Student: The target is an NADPH-dependent FMN reductase-like domain-containing protein from a Lachnospiraceae bacterium, with this sequence: MHTLIINGSPRQKQISNTERIIKGFVEGMKENDNTYEIYAVSNRDMWDIARDAYEACDNILIALPLEGECVPELLTQFLATLAPKNNQTTISFILHGGSDETIELENGEGQLKDLAAKLGCTYGGAMIKSSKPNLRFMREWMLKKETAPFRKMGRIYARNGYLAAV

The starting design is an 89-residue minibinder: MSEIRPLSPGFRLKELKDIALEVAKEIYPDPDDVPKIKGIELDDDAIMTVPFVVTRKSDPDDKNYLTVILDLGKDDDGNYYVRIDYEKN

How does it sit on the target?

Tutor: The structures and binding effects here are all predictions, so experiments might show something different. The binder's second strand runs along a target strand, with K38, I40 and L42 making backbone hydrogen bonds to the target's Y36 and I38. Beside this pairing, binder F11, L13, L42 and L72 cover a largely hydrophobic patch of target Y39, M46, I49 and A53. Salt bridges join binder R12, K17 and D45 to target D52, E37 and K13, respectively.

Student: Which way does binding move with I27V+D44E+Y80W in the binder?

Tutor: Predicted binding improves, and this mutant becomes the template, the design that further replacements build on. In the fifth strand, Y80 has no steady contact, whereas the larger W80 rests against target D45 and M46. Loop residue 44 trades contacts with target Q12 and K13 for a backbone hydrogen bond to target N43, while helix residue 27 stays off the interface. Extra cover for M46 plausibly helps, but the replacements aren't tested separately.

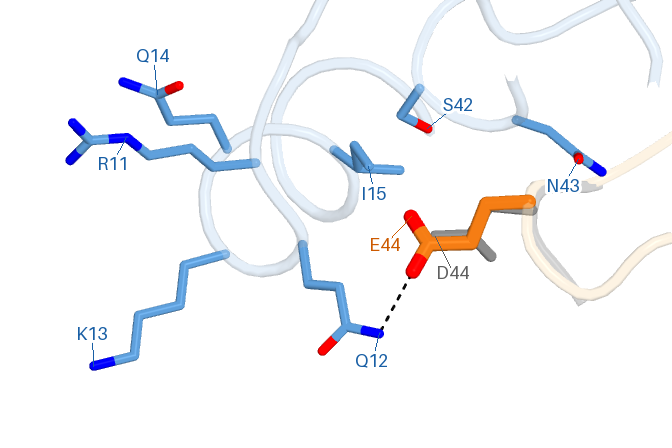
D44E near target Q12, K13 and N43, with the old side chain gray, the new one orange and target residues blue. These views use one predicted model apiece and draw its polar contacts as dashes; some don't hold up in repeat predictions, and the text doesn't count them.

Student: Is the binder worse than the template after L16A+L42V+E44V?

Tutor: Yes, it is predicted to bind far worse, and no reliable placement emerges. In the template, L42 lies against target Y39, M46 and I49, and helix residue L16 grazes that same I49. Shortening both leucines may leave the patch underfilled, though losing the glutamate at binder position 44 could also matter.

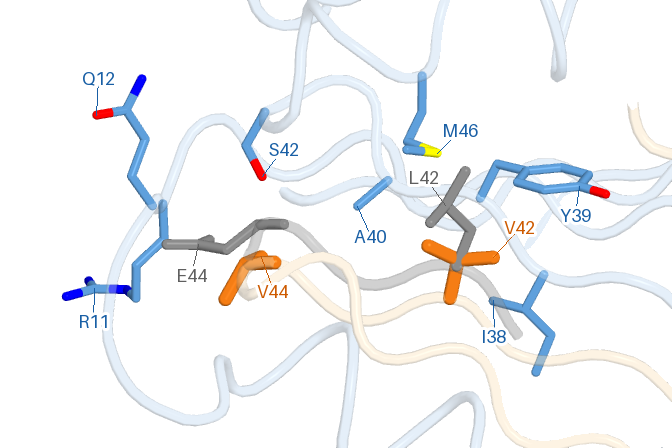
L42V+E44V, with target Q12, I38, Y39 and M46.

Student: If we make L42W alone, do we lose affinity?

Tutor: Yes, predicted affinity falls sharply. Leucine here both pairs with the backbone of target I38 and fills the hydrophobic patch. With tryptophan there is no trustworthy pose to inspect, but I infer that its double ring is too bulky for the space.

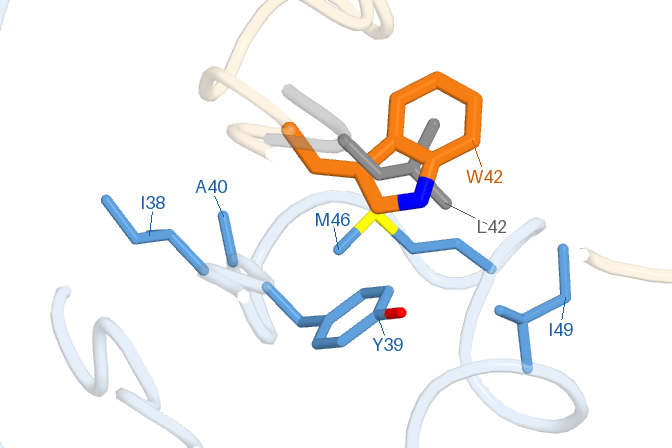
L42W among target I38, Y39, M46 and I49.

Student: Is E41M good or bad for binding?

Tutor: Very bad, by the prediction. On the pairing strand, E41 touches target I38 and lies near the like charge of target E19. Methionine removes that repulsion and touches target E19, K23 and I38, which sounds attractive. Elsewhere, however, binder R12 and L13 lose their packing against target D52, and L13 its hydrogen bond to it. Those losses may outweigh the local gain.

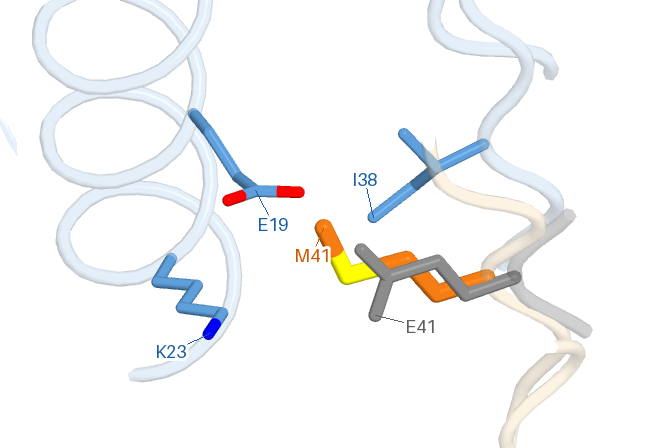
E41M beside target E19, K23 and I38.

Student: Is L13K+E44T+K74D expected to increase affinity?

Tutor: No, a large decrease is expected, and the binder's position becomes uncertain. L13, in the first helix, normally nestles against target I49, D52 and A53, where lysine could be costly to bury. In the fourth strand, the template's K74 forms a salt bridge with target D45, which aspartate would repel. Either could hurt, and E44T's share is unknown.

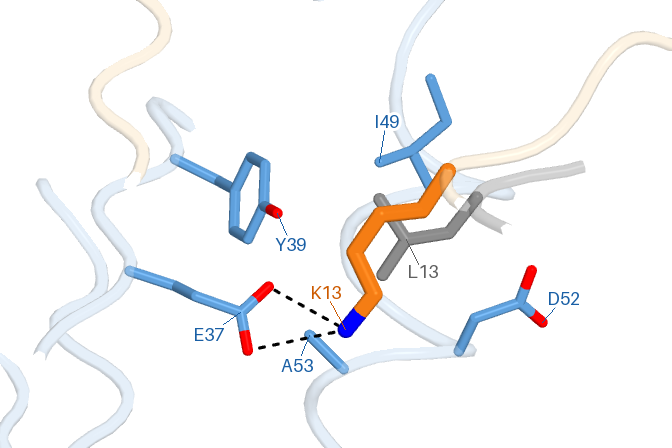
L13K, with target Y39, I49, D52 and A53.

Student: In which direction does L13Q+I40V+E44Q take binding?

Tutor: Modelled binding deteriorates greatly. Q13 hydrogen-bonds to target E37 and Y39 and still touches I49, but leaves D52 and A53. V40 keeps isoleucine's contacts, and Q44 exchanges its bond to target N43 for bonds to Q14 and E19. Meanwhile, binder K38 unpairs from target Y36, and binder L42 loses target I49. The new polar bonds apparently don't repay the lost packing and pairing.

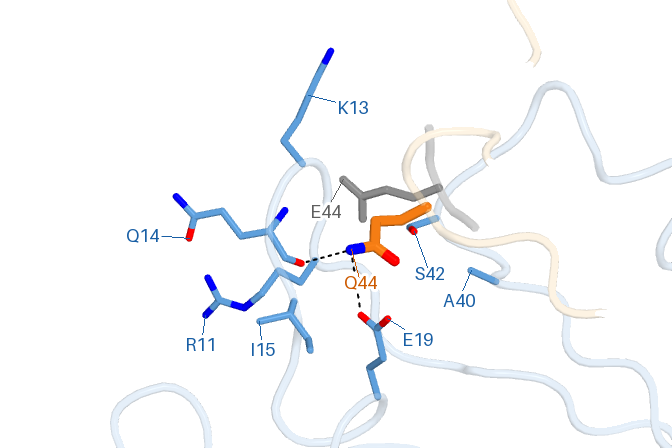
E44Q near target K13, Q14 and E19.

Student: Does P51K make a worse binder than the template?

Tutor: No, it is predicted to bind better, so P51K joins the template. Proline and lysine alike only brush target Y36 from the third strand, but binder A46 gains contact with target M46. Proline lacks a backbone NH and often distorts strands, so removing it may let the sheet settle. The direct contacts at position 51 don't explain the gain.

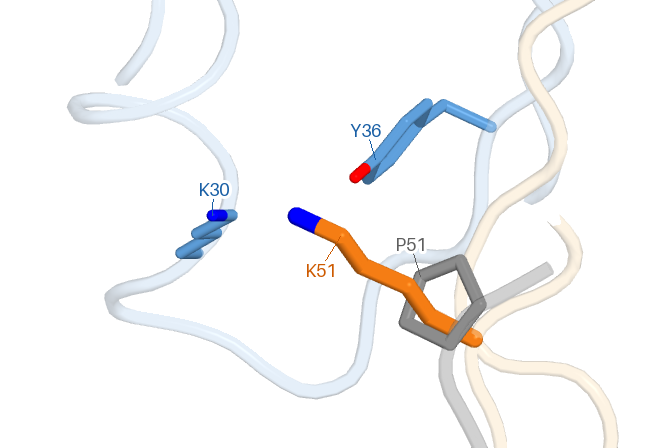
P51K, with target K30 and Y36.

Student: Do we lose affinity with L72K?

Tutor: Yes, computed affinity drops steeply. Like leucine, lysine reaches target M46 from the fourth strand, but it brings a charge to a hydrophobic patch. Binder L42 loses target I49, and binder K74 loses its bridge to target D45. Although binder R12 gains target D48 and binder E44 switches hydrogen-bond partners, the charge probably unsettles the central packing.

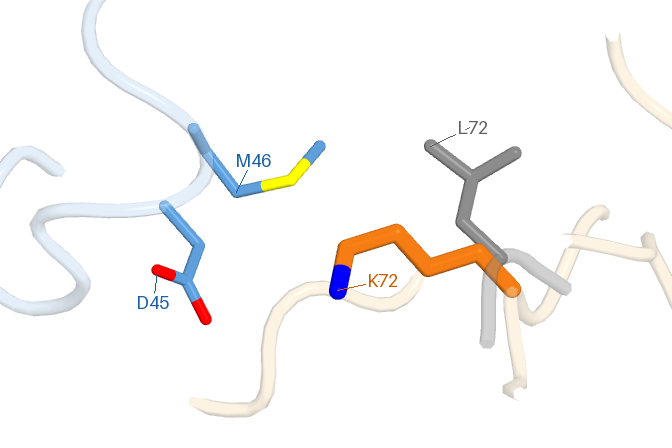
L72K beside target D45 and M46.

Student: Good or bad for binding: K36R?

Tutor: Neither, according to the prediction, and the template keeps K36. Both side chains are positive, and neither holds a steady target contact from this part of the second strand.

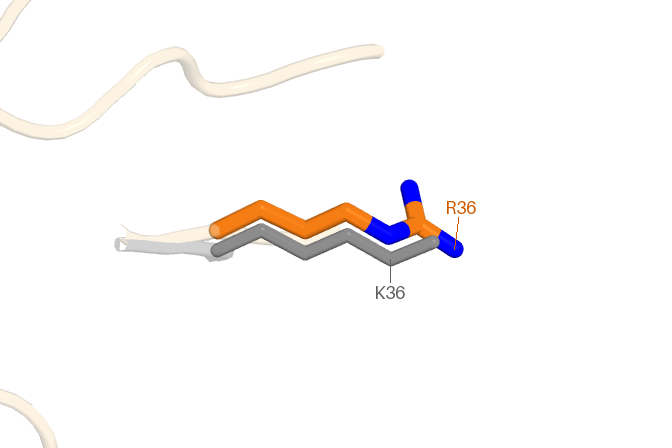
K36R, with no target residue close enough to be drawn.

Student: Should we expect more affinity from P6Y+V23T+L72I?

Tutor: No, essentially no change is expected, so these aren't carried forward. Position 6 in the first strand and position 23 in the helix make no lasting target contact before or after. I72 preserves the hydrophobic contact with target M46. The bridge from binder K74 to target D45 disappears, which suggests it is dispensable.

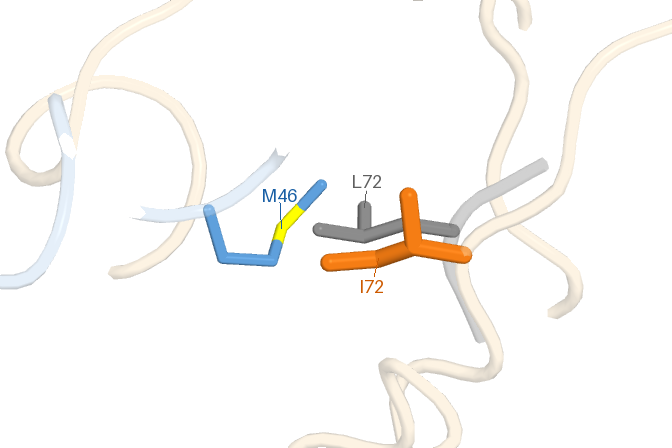
L72I next to target M46.

Student: Does D43A move binding up or down?

Tutor: Predicted binding stays about level, and the template is unchanged. D43, at the end of the pairing strand, only skims target A40 and N43, and alanine makes no steady contact. Binder E44 is no longer close to the like charge of target E19, while binder A46 loses target M46. These effects may be small or may cancel.

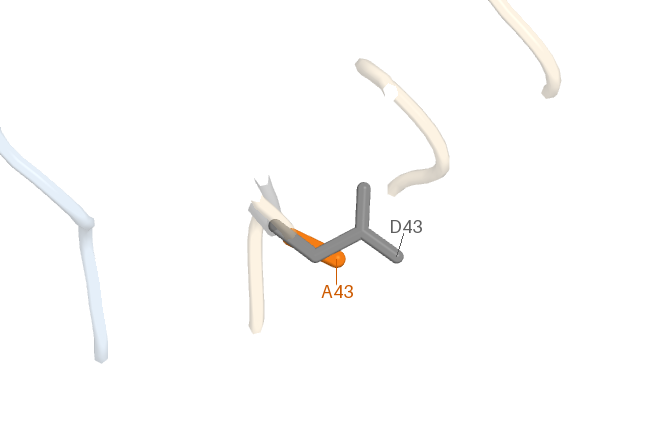
D43A, with no target residue near enough to show.

Student: Is K17H+G39A+L42F a worse binder than the template?

Tutor: Yes, far worse in the prediction. The helix's K17 bridges to target E37, whereas histidine hardly reaches it. A39 adds packing against target Y36 from the pairing strand. F42 keeps leucine's partners, but binder L72 loses target M46. The missing salt bridge and crowding by the ring are both plausible causes, and this mutant can't separate them.

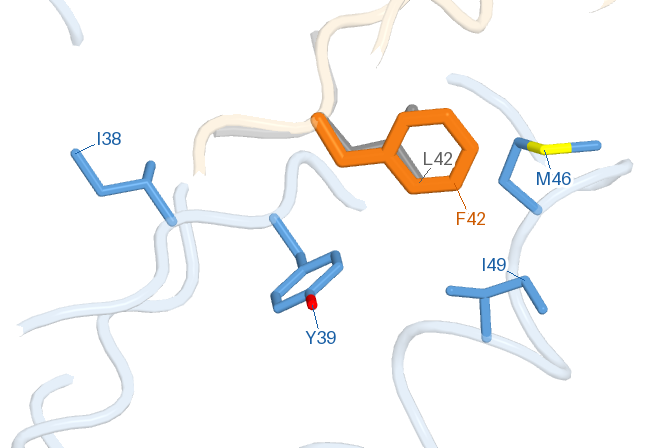
L42F among target I38, Y39, M46 and I49.

Student: If we make K38R, does affinity fall?

Tutor: No, predicted affinity is kept, though the template stays with lysine. Arginine retains the pairing with target Y36 and the bond to target N34's backbone, and adds one to the backbone of target K30. That bond may be worth little because it competes with water.

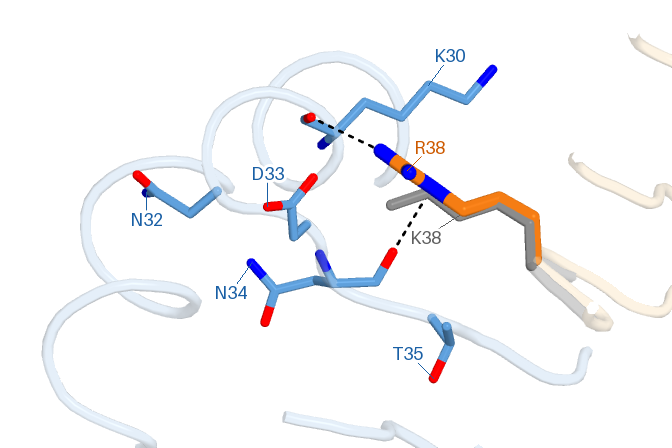
K38R near target K30, N32 and N34.

Student: Is K36R+T49Y+L72I good or bad for binding?

Tutor: Bad, with a large predicted loss and no dependable pose. K36R is neutral alone and L72I is tolerated in another mutant, so suspicion falls on T49Y or the combination. Binder T49, in the third strand, has no steady target contact to lose. Tyrosine might crowd its neighbours, but the contacts don't establish that.

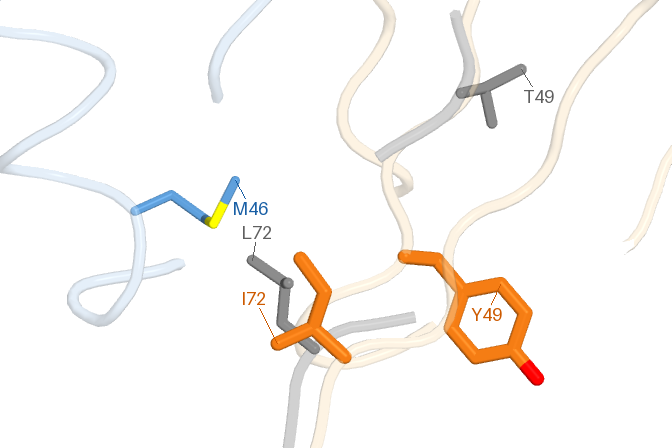
T49Y+L72I, with target M46.

Student: Is E41P+L42Y+E44I expected to raise affinity?

Tutor: No, a large decrease is expected, with no convincing bound arrangement. Proline could distort the pairing strand where E41 touches target I38. Tyrosine puts a larger, polar-tipped ring in L42's hydrophobic seat, and isoleucine changes the loop that bonds to target N43. Any of these could contribute.

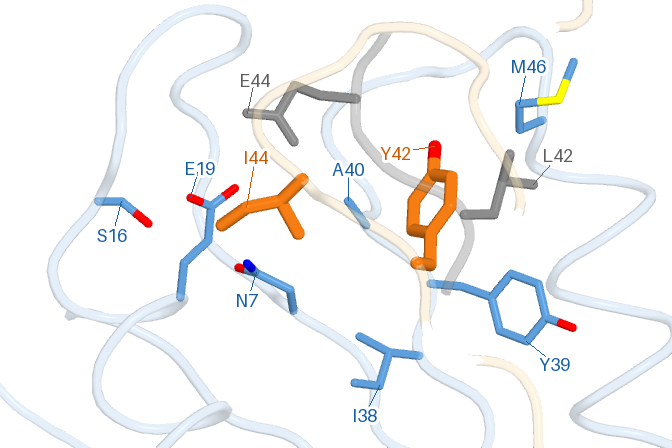
L42Y+E44I laid onto the template's pose, with target E19, I38, Y39 and M46.

Student: What direction does binding take with L72F?

Tutor: There is no clear predicted change, so L72 stays. Phenylalanine still covers target M46. Binder E44 swaps target N43 for N7 and S16, while binder A46 and K74 lose their respective contacts with target M46 and D45. Position 72 seems to care more about hydrophobicity than exact shape.

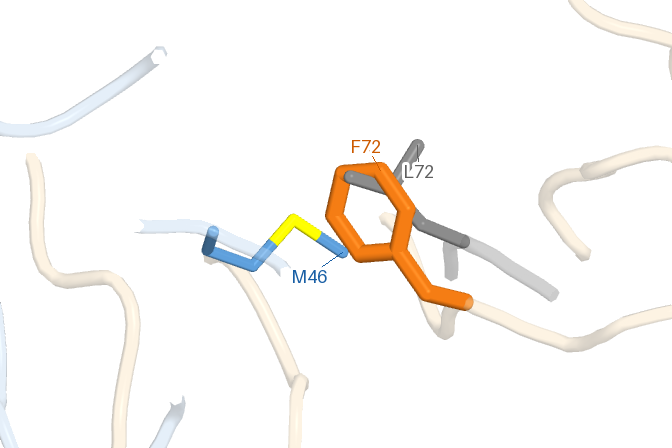
L72F next to target M46.

Student: Is the binder worse after R12S?

Tutor: Yes, it is predicted to bind worse. From the loop before the helix, R12 both lies against target D52 and forms a salt bridge with it. Short, uncharged serine only grazes target I49 and D52, so arginine's reach and charge appear useful.

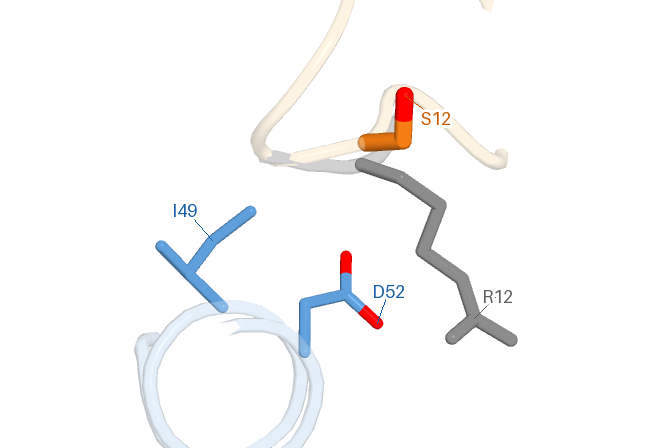
R12S beside target I49 and D52.

Student: Do we lose affinity with I40V+L42V+E44M?

Tutor: Yes, predicted affinity falls, and the pose shifts as the pairing strand slips by two residues. V42 takes over I40's bonds to target Y36 and I38, while M44 takes L42's place against target Y39, M46 and I49. V40 is left with only glancing contacts. Binder E41 gains target Y36, but binder L13 loses target D52 and A53. The patch is refilled, apparently at the helix's expense.

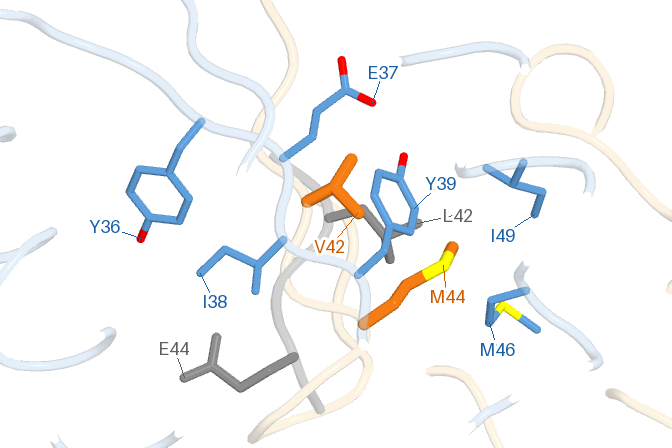
L42V+E44M with the old binder laid onto the new pose, showing target Y36, I38, Y39, M46 and I49.

Student: Which design comes out best overall?

Tutor: The one carrying I27V+D44E+P51K+Y80W, which is predicted to bind far better than the start, with a confidently modelled interface. Its sequence is: MSEIRPLSPGFRLKELKDIALEVAKEVYPDPDDVPKIKGIELDEDAIMTVKFVVTRKSDPDDKNYLTVILDLGKDDDGNWYVRIDYEKN

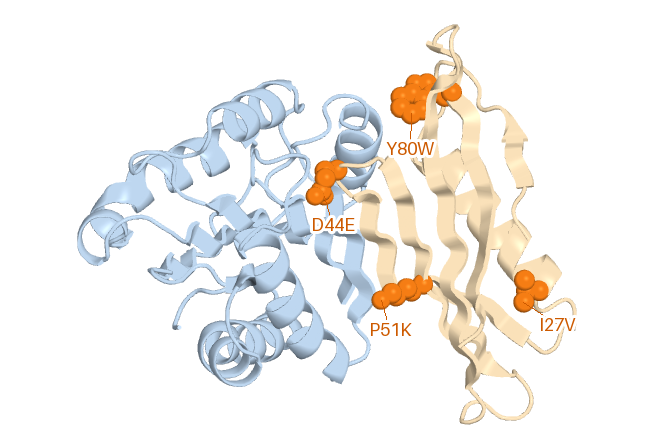
The whole final complex, with the target pale blue, the binder pale orange and side chains that differ from the start as orange spheres.

Student: So what does this target want from a binder?

Tutor: The predictions favor a strand that pairs with target Y36 and I38 through binder positions 38, 40 and 42, alongside well-fitted hydrophobic cover for target Y39, M46, I49 and A53. On the binder, they favor leucine at 42 and 13, although most alternatives there come with other replacements. Position 72 accepts leucine, isoleucine or phenylalanine. Tryptophan at 80 extends the cover over target M46, though its benefit isn't isolated.

Around that core, they favor arginine at 12 for target D52, glutamate over methionine at 41, lysine over proline at 51, and possibly lysine at 17 for target E37. They argue against a bulky ring or a shorter side chain at 42, lysine at 72, and probably polar residues at 13 or proline in the pairing strand. Extra hydrogen bonds at the rim bring no evident predicted gain, so preserving the strand pairing and central packing comes first.